The binder covers a patch of the bacterial protein PurS, a subunit of phosphoribosylformylglycinamidine synthase, where a helix runs into a loop beside neighbouring strands. This surface offers nonpolar side chains, exposed backbone and a few charges. The binder is a helical minibinder of 94 residues.

Target sequence: MSRWHGKVTVTLKPSVNDPQGLAVYEGLKTLGFEEVTSVRVGKHIDVILDSPTEEDARRRLAEMCESLLANTIIETYKIEVSKGE

Starting binder: SVSPEGRARIEDVLRRGVAVNRSFNQAGRNLDEMSPEEARALLEHYRARFRQALFEIRVAFRTYGPEDTRPLRFLYPNAQQQLDFIEARLAELQ

A model of the two together, with the target as the first chain:
Amino acid sequence: MSRWHGKVTVTLKPSVNDPQGLAVYEGLKTLGFEEVTSVRVGKHIDVILDSPTEEDARRRLAEMCESLLANTIIETYKIEVSKGE
Amino acid sequence: SVSPEGRARIEDVLRRGVAVNRSFNQAGRNLDEMSPEEARALLEHYRARFRQALFEIRVAFRTYGPEDTRPLRFLYPNAQQQLDFIEARLAELQ
Repeated sequence: MSRWHGKVTVTLKPSVNDPQGLAVYEGLKTLGFEEVTSVRVGKHIDVILDSPTEEDARRRLAEMCESLLANTIIETYKIEVSKGE
Repeated sequence: SVSPEGRARIEDVLRRGVAVNRSFNQAGRNLDEMSPEEARALLEHYRARFRQALFEIRVAFRTYGPEDTRPLRFLYPNAQQQLDFIEARLAELQ
């Protein structure tokens, strides 16, 4: 068993409406950031786990995404795994 | 302060909500390729399942303290997002 750091980024698919992104966009325009043309908001989730290999850690993180962390019909996820101490 | 029975109930609510989410993620992979009739049937099925999961979570929030129901705090808004998507898609199919 080794310790792994999983960095999970979850974002809405490009074609999916992002109400939170729109709200942020409108706020930025109100505050004078007129150069902004689009805002998309996502989630970054750090997961620390014990697993025998990087491959197994990545597999388990993908299972977490498919079960809980992402609504994969409307979102995509990226997983980066690094070895912890 | 939650009893072992209460903790087990909260865990069951979590597991059922996760199962609904995982099941929909899988069953809906080809949603955009389904006939309108197939899509509506799938979405109506999962609308009911997500409504039930959200109801169970709300009951847990009302029944148990915020510390004990913390595991449900991520699941609830995630399930609501799925229900909102389902209802919007069903409205388009009318």

At the start, the binder's first helix lies against target E66, S67 and the loop from A70 to I73, while its third helix meets target L68, L69, N71, I73 and I74. Each mutant is built on the best design so far, the working design, and compared with it. Nothing here is measured: all structures and binding effects are computed.

## Mutant 1: position 22

Q: Does R22->N improve binding to the target?

A: No, it is predicted to make binding worse. Binder R22 lies against target S67 and hydrogen-bonds to it, whereas the mutant cannot be placed reliably. Asparagine may be too short to do the same job. R22 stays.

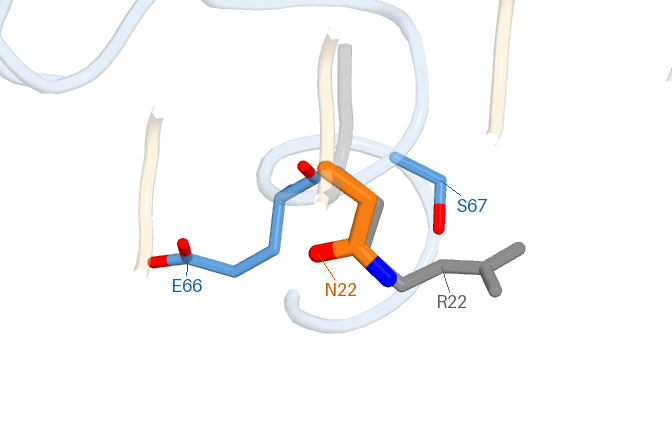
R22->N near target E66 and S67, with the old side chain gray, the new one orange and target residues blue. Throughout, dashed lines are the polar contacts of just the one model drawn; the discussion ignores those that don't recur across predictions.

## Mutant 2: positions 22, 74 and 85

Q: What verdict would you give R22->K + F74->H + F85->Y?

A: Unfavourable; predicted binding goes down. Binder K22 still touches target S67 but loses the hydrogen bond. Binder H74 keeps contact with target L68 and bonds to its backbone, but leaves L69. Binder Y85 still covers target I73 and I74, and binder Q81 gains a hydrogen bond to target E75. The new bonds may not repay the lost nonpolar contact, though no single replacement can be blamed. None is kept.

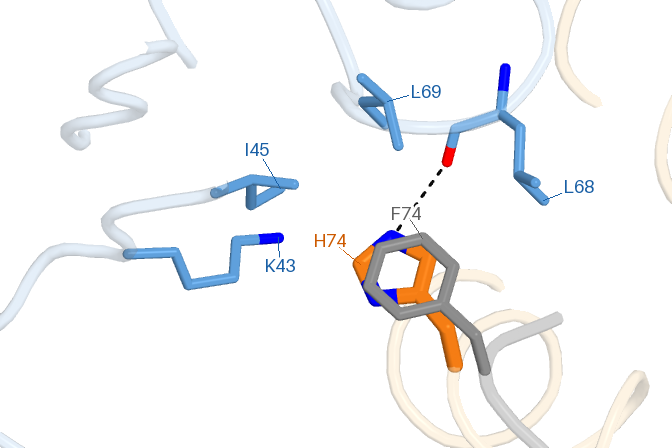
F74->H with target K43, I45, L68 and L69.

## Mutant 3: positions 78 and 85

Q: Is the N78->P + F85->Y version a better binder than the working design?

A: No, it is modelled as a far poorer one. Binder N78 hydrogen-bonds to the backbone of target L68 and, through its own backbone, to target N71, while binder F85 rests on target I73 and I74. The mutant has no dependable placement. Proline lacks a backbone NH and strains helices, making it a plausible but unproven cause. Both replacements are dropped.

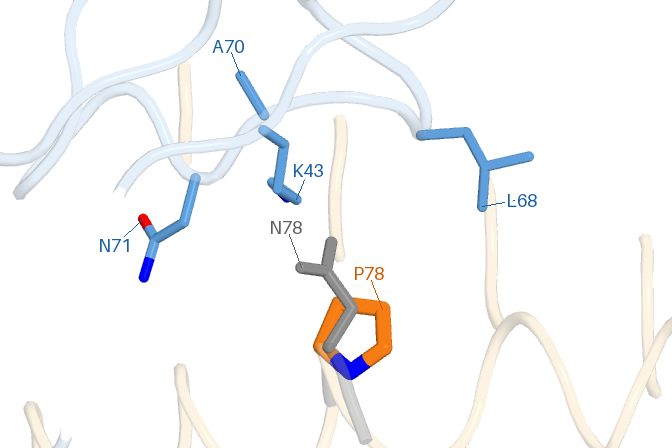
N78->P with target K43, L68, A70 and N71.

## Mutant 4: position 82

Q: Is binding preserved, improved or reduced following Q82->A?

A: Preserved, by prediction. Alanine gives up most of glutamine's contact with target N71, and binder Q81 loses its hydrogen bond to that residue. Meanwhile binder N21 gains one to the backbone of target A70, which may offset the losses. The working design keeps Q82.

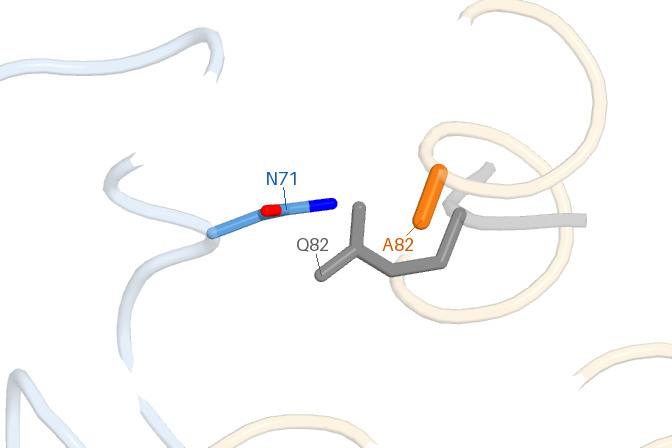
Q82->A beside target N71.

## Mutant 5: positions 24, 29 and 82

Q: How does binding shift, if at all, with F24->H + R29->Q + Q82->L?

A: Predicted binding shifts sharply downward. In the working design, F24 sits on target I73, R29 forms a salt bridge with target E66, and Q82 touches target N71. The mutant makes a ring more polar, removes a charge and puts a nonpolar group where an amide was. Its arrangement on the target is too uncertain to show which matters, and it is set aside.

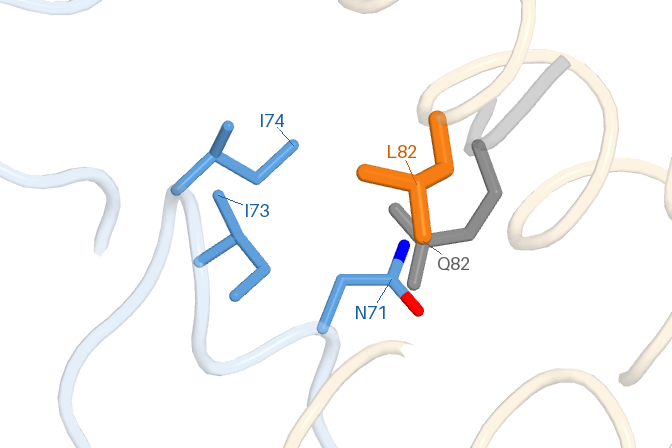
Q82->L with target N71, I73 and I74.

## Mutant 6: positions 24, 29 and 74

Q: Is F24->W + R29->L + F74->Y bad news for binding?

A: Yes, very bad news in the computation. Binder F24 normally meets target I73, and binder F74 meets target L68 and L69. Larger, more polar rings may fit these spots poorly, and leucine cannot keep the salt bridge to target E66. No trustworthy complex emerges to test these ideas, and the working design stands.

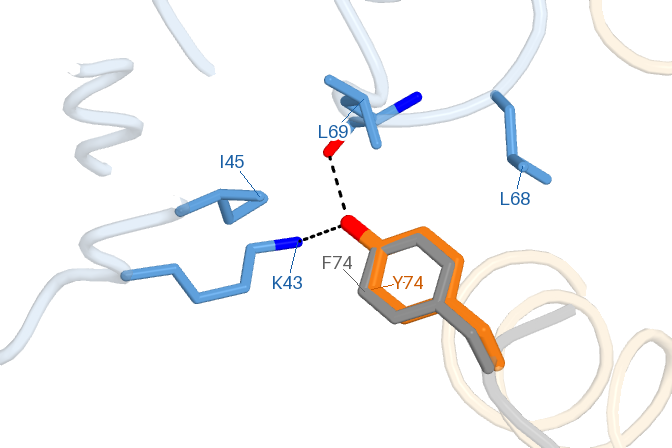
F74->Y with target K43, I45, L68 and L69.

## Mutant 7: positions 11, 28 and 78

Q: Does E11->Q + G28->F + N78->K improve binding?

A: No, it is expected to make binding worse. Binder position 11 has no lasting target contact before or after. Binder F28 presses on target I73, which glycine only grazes. Binder K78 bonds to the backbone of target L69 instead of L68 and adds a salt bridge to target E75. Against these gains, binder N25 loses a hydrogen bond to target T72, perhaps a sign of a disturbed fit. The combination is not kept.

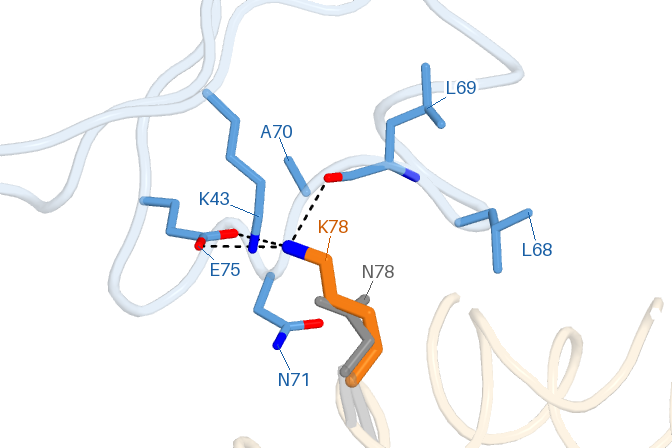
N78->K with target K43, L68, L69, A70, N71 and E75.

## Mutant 8: positions 74 and 75

Q: What is your verdict on F74->L + L75->T?

A: Strongly unfavourable; computed binding goes far down. Binder F74 and L75 together cover target L68, with F74 also reaching target L69. The mutant finds no convincing position, possibly because its smaller side chains, one of them polar, leave those leucines poorly covered. F74 and L75 stay.

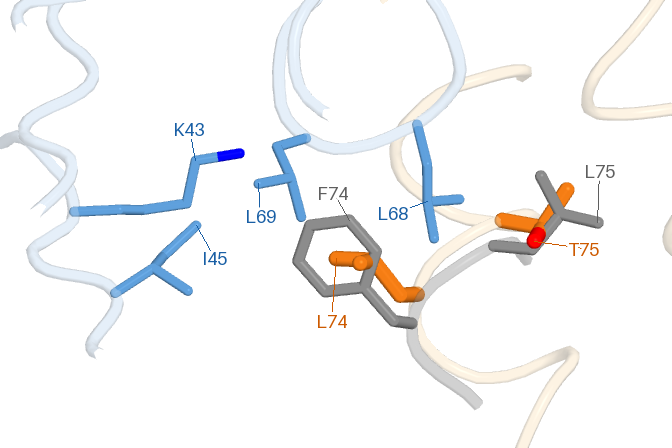
F74->L + L75->T with target K43, I45, L68 and L69.

## Mutant 9: position 78

Q: Does N78->K alone give a better binder than the working design?

A: Yes, it is predicted to be the better binder. Lysine keeps the bond from its own backbone to target N71, trades the backbone of target L68 for that of L69, and forms a salt bridge with target E75. Its reach and positive charge probably explain the gain. The loss in mutant 7 therefore seems to involve the other replacements there. K78 enters the working design.

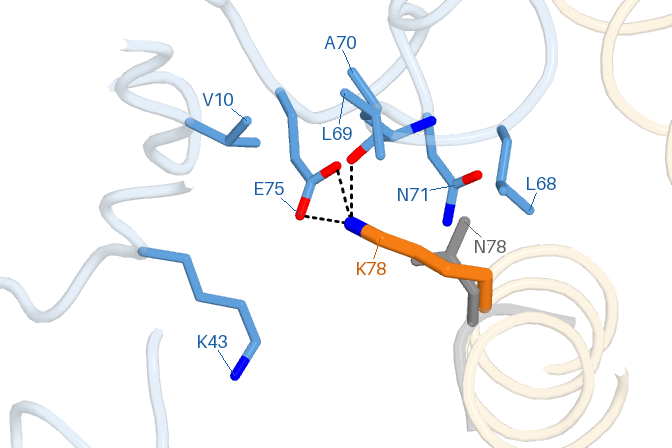
N78->K with target V10, K43, L68, L69, A70, N71 and E75.

## Mutant 10: positions 78 and 82

Q: Is binding preserved, improved or reduced following K78->Q + Q82->G?

A: Preserved, in the model. Binder Q78 loses the salt bridge but adds hydrogen bonds to target K43 and the backbone of target L68. Binder G82 loses the hydrogen bond and most of the contact with target N71, while binder N21 gains a bond to the backbone of target A70. A long neutral side chain may thus make up for the missing charge. The working design is unchanged.

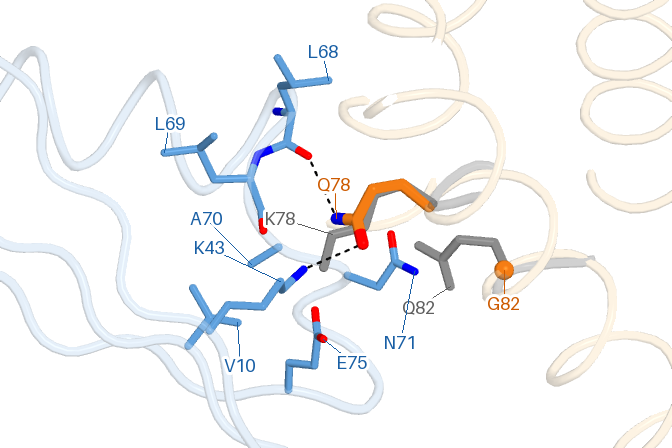
K78->Q + Q82->G with target K43, L68, L69, N71 and E75.

## Mutant 11: positions 9, 77 and 82

Q: How does binding shift, if at all, with R9->A + P77->A + Q82->A?

A: Predicted binding shifts upward. Binder positions 9 and 77 make no consistent target contact in either form. Binder A82 largely lets go of target N71, and binder N21 again bonds to the backbone of target A70. Since Q82->A alone is neutral in the starting design, the contacts do not readily explain the gain. Removing a proline may steady the third helix, but that is not tested separately. All three are carried forward.

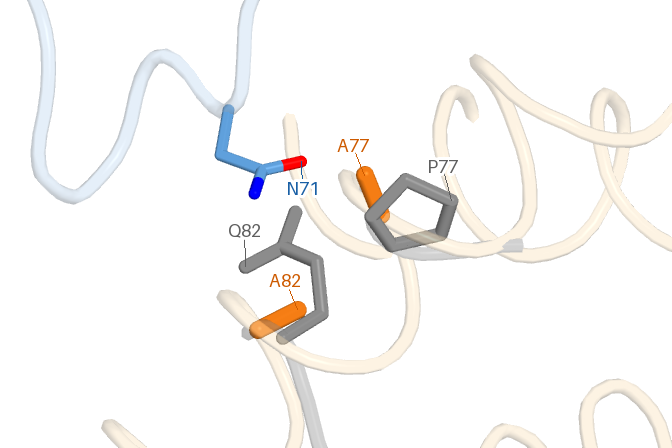
Q82->A + P77->A with target N71.

## Mutant 12: positions 21, 81 and 85

Q: Is N21->M + Q81->H + F85->L bad news for binding?

A: Yes, the predicted loss is large. Binder M21 touches target N71 but forfeits asparagine's hydrogen bonds to the backbone of target S67 and A70. Binder H81 stays on target I74 but loses the bonds to target N71 and E75. Binder L85 reaches target I74 but no longer I73. Lost polar anchoring and thinner packing may both contribute, and none of these is kept.

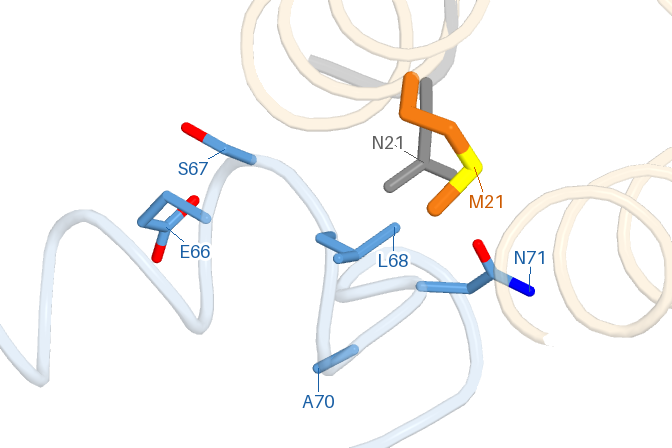
N21->M with target E66, S67, L68, A70 and N71.

## Mutant 13: position 22

Q: Does R22->K improve binding?

A: No, it is computed to be roughly neutral. Lysine loses arginine's hydrogen bond to target S67 and only brushes target E66 and S67, so that bond seems dispensable. The contrast with asparagine suggests that length or positive charge matters more. R22 stays.

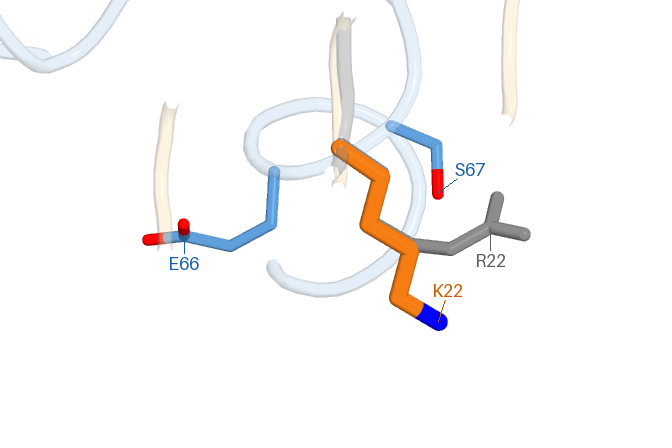
R22->K with target E66 and S67.

## Mutant 14: positions 22 and 92

Q: What verdict would you give R22->K + E92->Q?

A: Neutral; predicted binding is flat. Binder K22 rests against target S67 without the hydrogen bond. Binder position 92 holds no regular contact with the target either way, which may be why its charge matters little. Neither replacement is adopted.

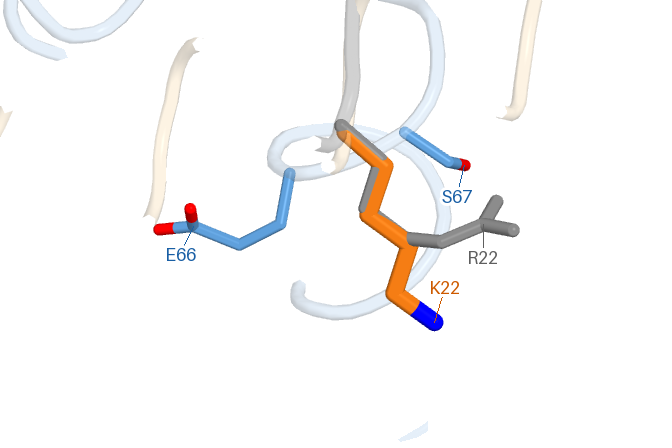
R22->K beside target E66 and S67.

## Mutant 15: positions 22 and 50

Q: Is the R22->K + F50->H version a better binder than the working design?

A: Yes, it is modelled as the better binder. Binder K22 again lies on target S67 without bonding to it, and position 50, in the binder's second helix, has no persistent target contact before or after. Because R22->K alone is neutral, F50->H appears to make the difference, by itself or together with lysine. The contacts do not show why. Both join the working design.

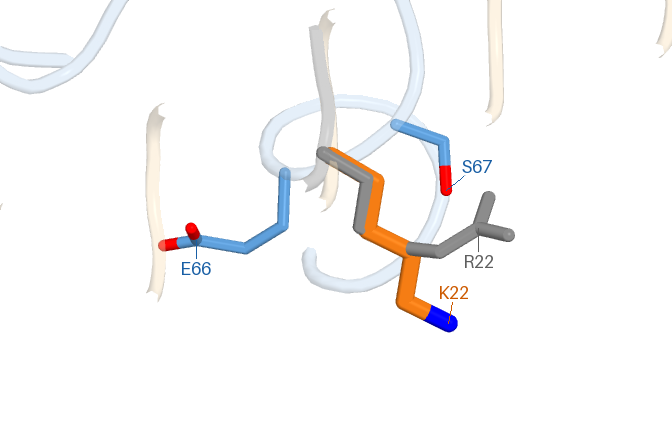
R22->K near target E66 and S67.

## Mutant 16: position 28

Q: Is binding preserved, improved or reduced following G28->F?

A: Reduced, by prediction. The new ring settles on target I73, which glycine hardly reaches, but binder K22 loses contact with target S67 and binder N25 no longer rests on target N71. As in mutant 7, bulk here may nudge the first helix out of place. G28 stays.

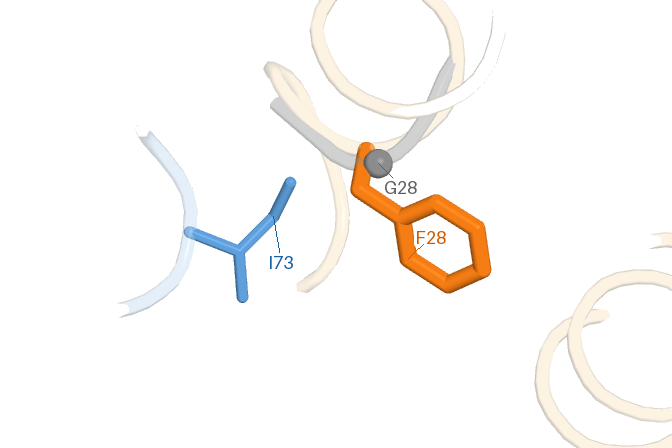
G28->F beside target I73.

## The final design

The best design overall is mutant 15, which carries R9->A + R22->K + F50->H + P77->A + N78->K + Q82->A and is predicted to bind far better than the start, with a confidently modelled interface.

Final binder: SVSPEGRAAIEDVLRRGVAVNKSFNQAGRNLDEMSPEEARALLEHYRARHRQALFEIRVAFRTYGPEDTRPLRFLYAKAQQALDFIEARLAELQ

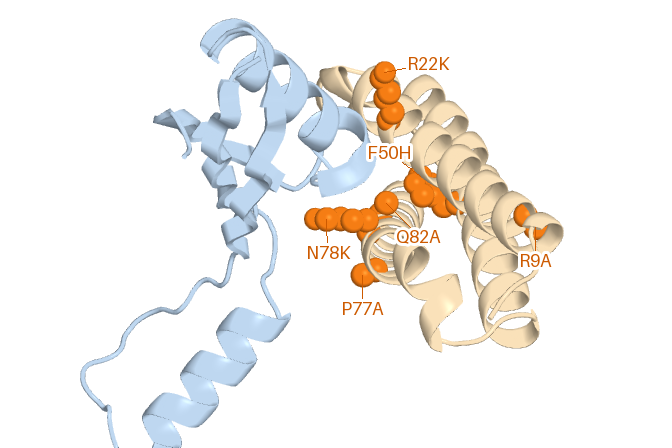
The final complex, with the target pale blue, the binder pale orange and side chains that differ from the start as orange spheres.

## What this target wants

The predictions favour polar side chains that engage the target's helix end and loop. Binder N21 bonds to the backbone of target S67, binder N25 to that of target E66, A70 and T72, and binder Q81 to target N71 and E75. The clearest single gain is lysine at binder position 78, paired with target E75, although glutamine there holds level alongside G82.

They also favour nonpolar cover, with binder F74 and L75 over the target's L68 and L69 patch, and binder F24 and F85 over its I73 and I74 patch. Every mutant that alters these, or binder N21 and Q81, fares worse, though always with several replacements at once.

Binder position 22 suits a long positive side chain, and position 82 can be small. The salt bridge from binder R29 is absent from the final interface, so its value is uncertain. Replacements without direct contact, such as A77 and H50, may help indirectly. The predictions argue against asparagine at 22, a bulky ring at 28, shrinking 74 and 75 together and, probably, proline at 78.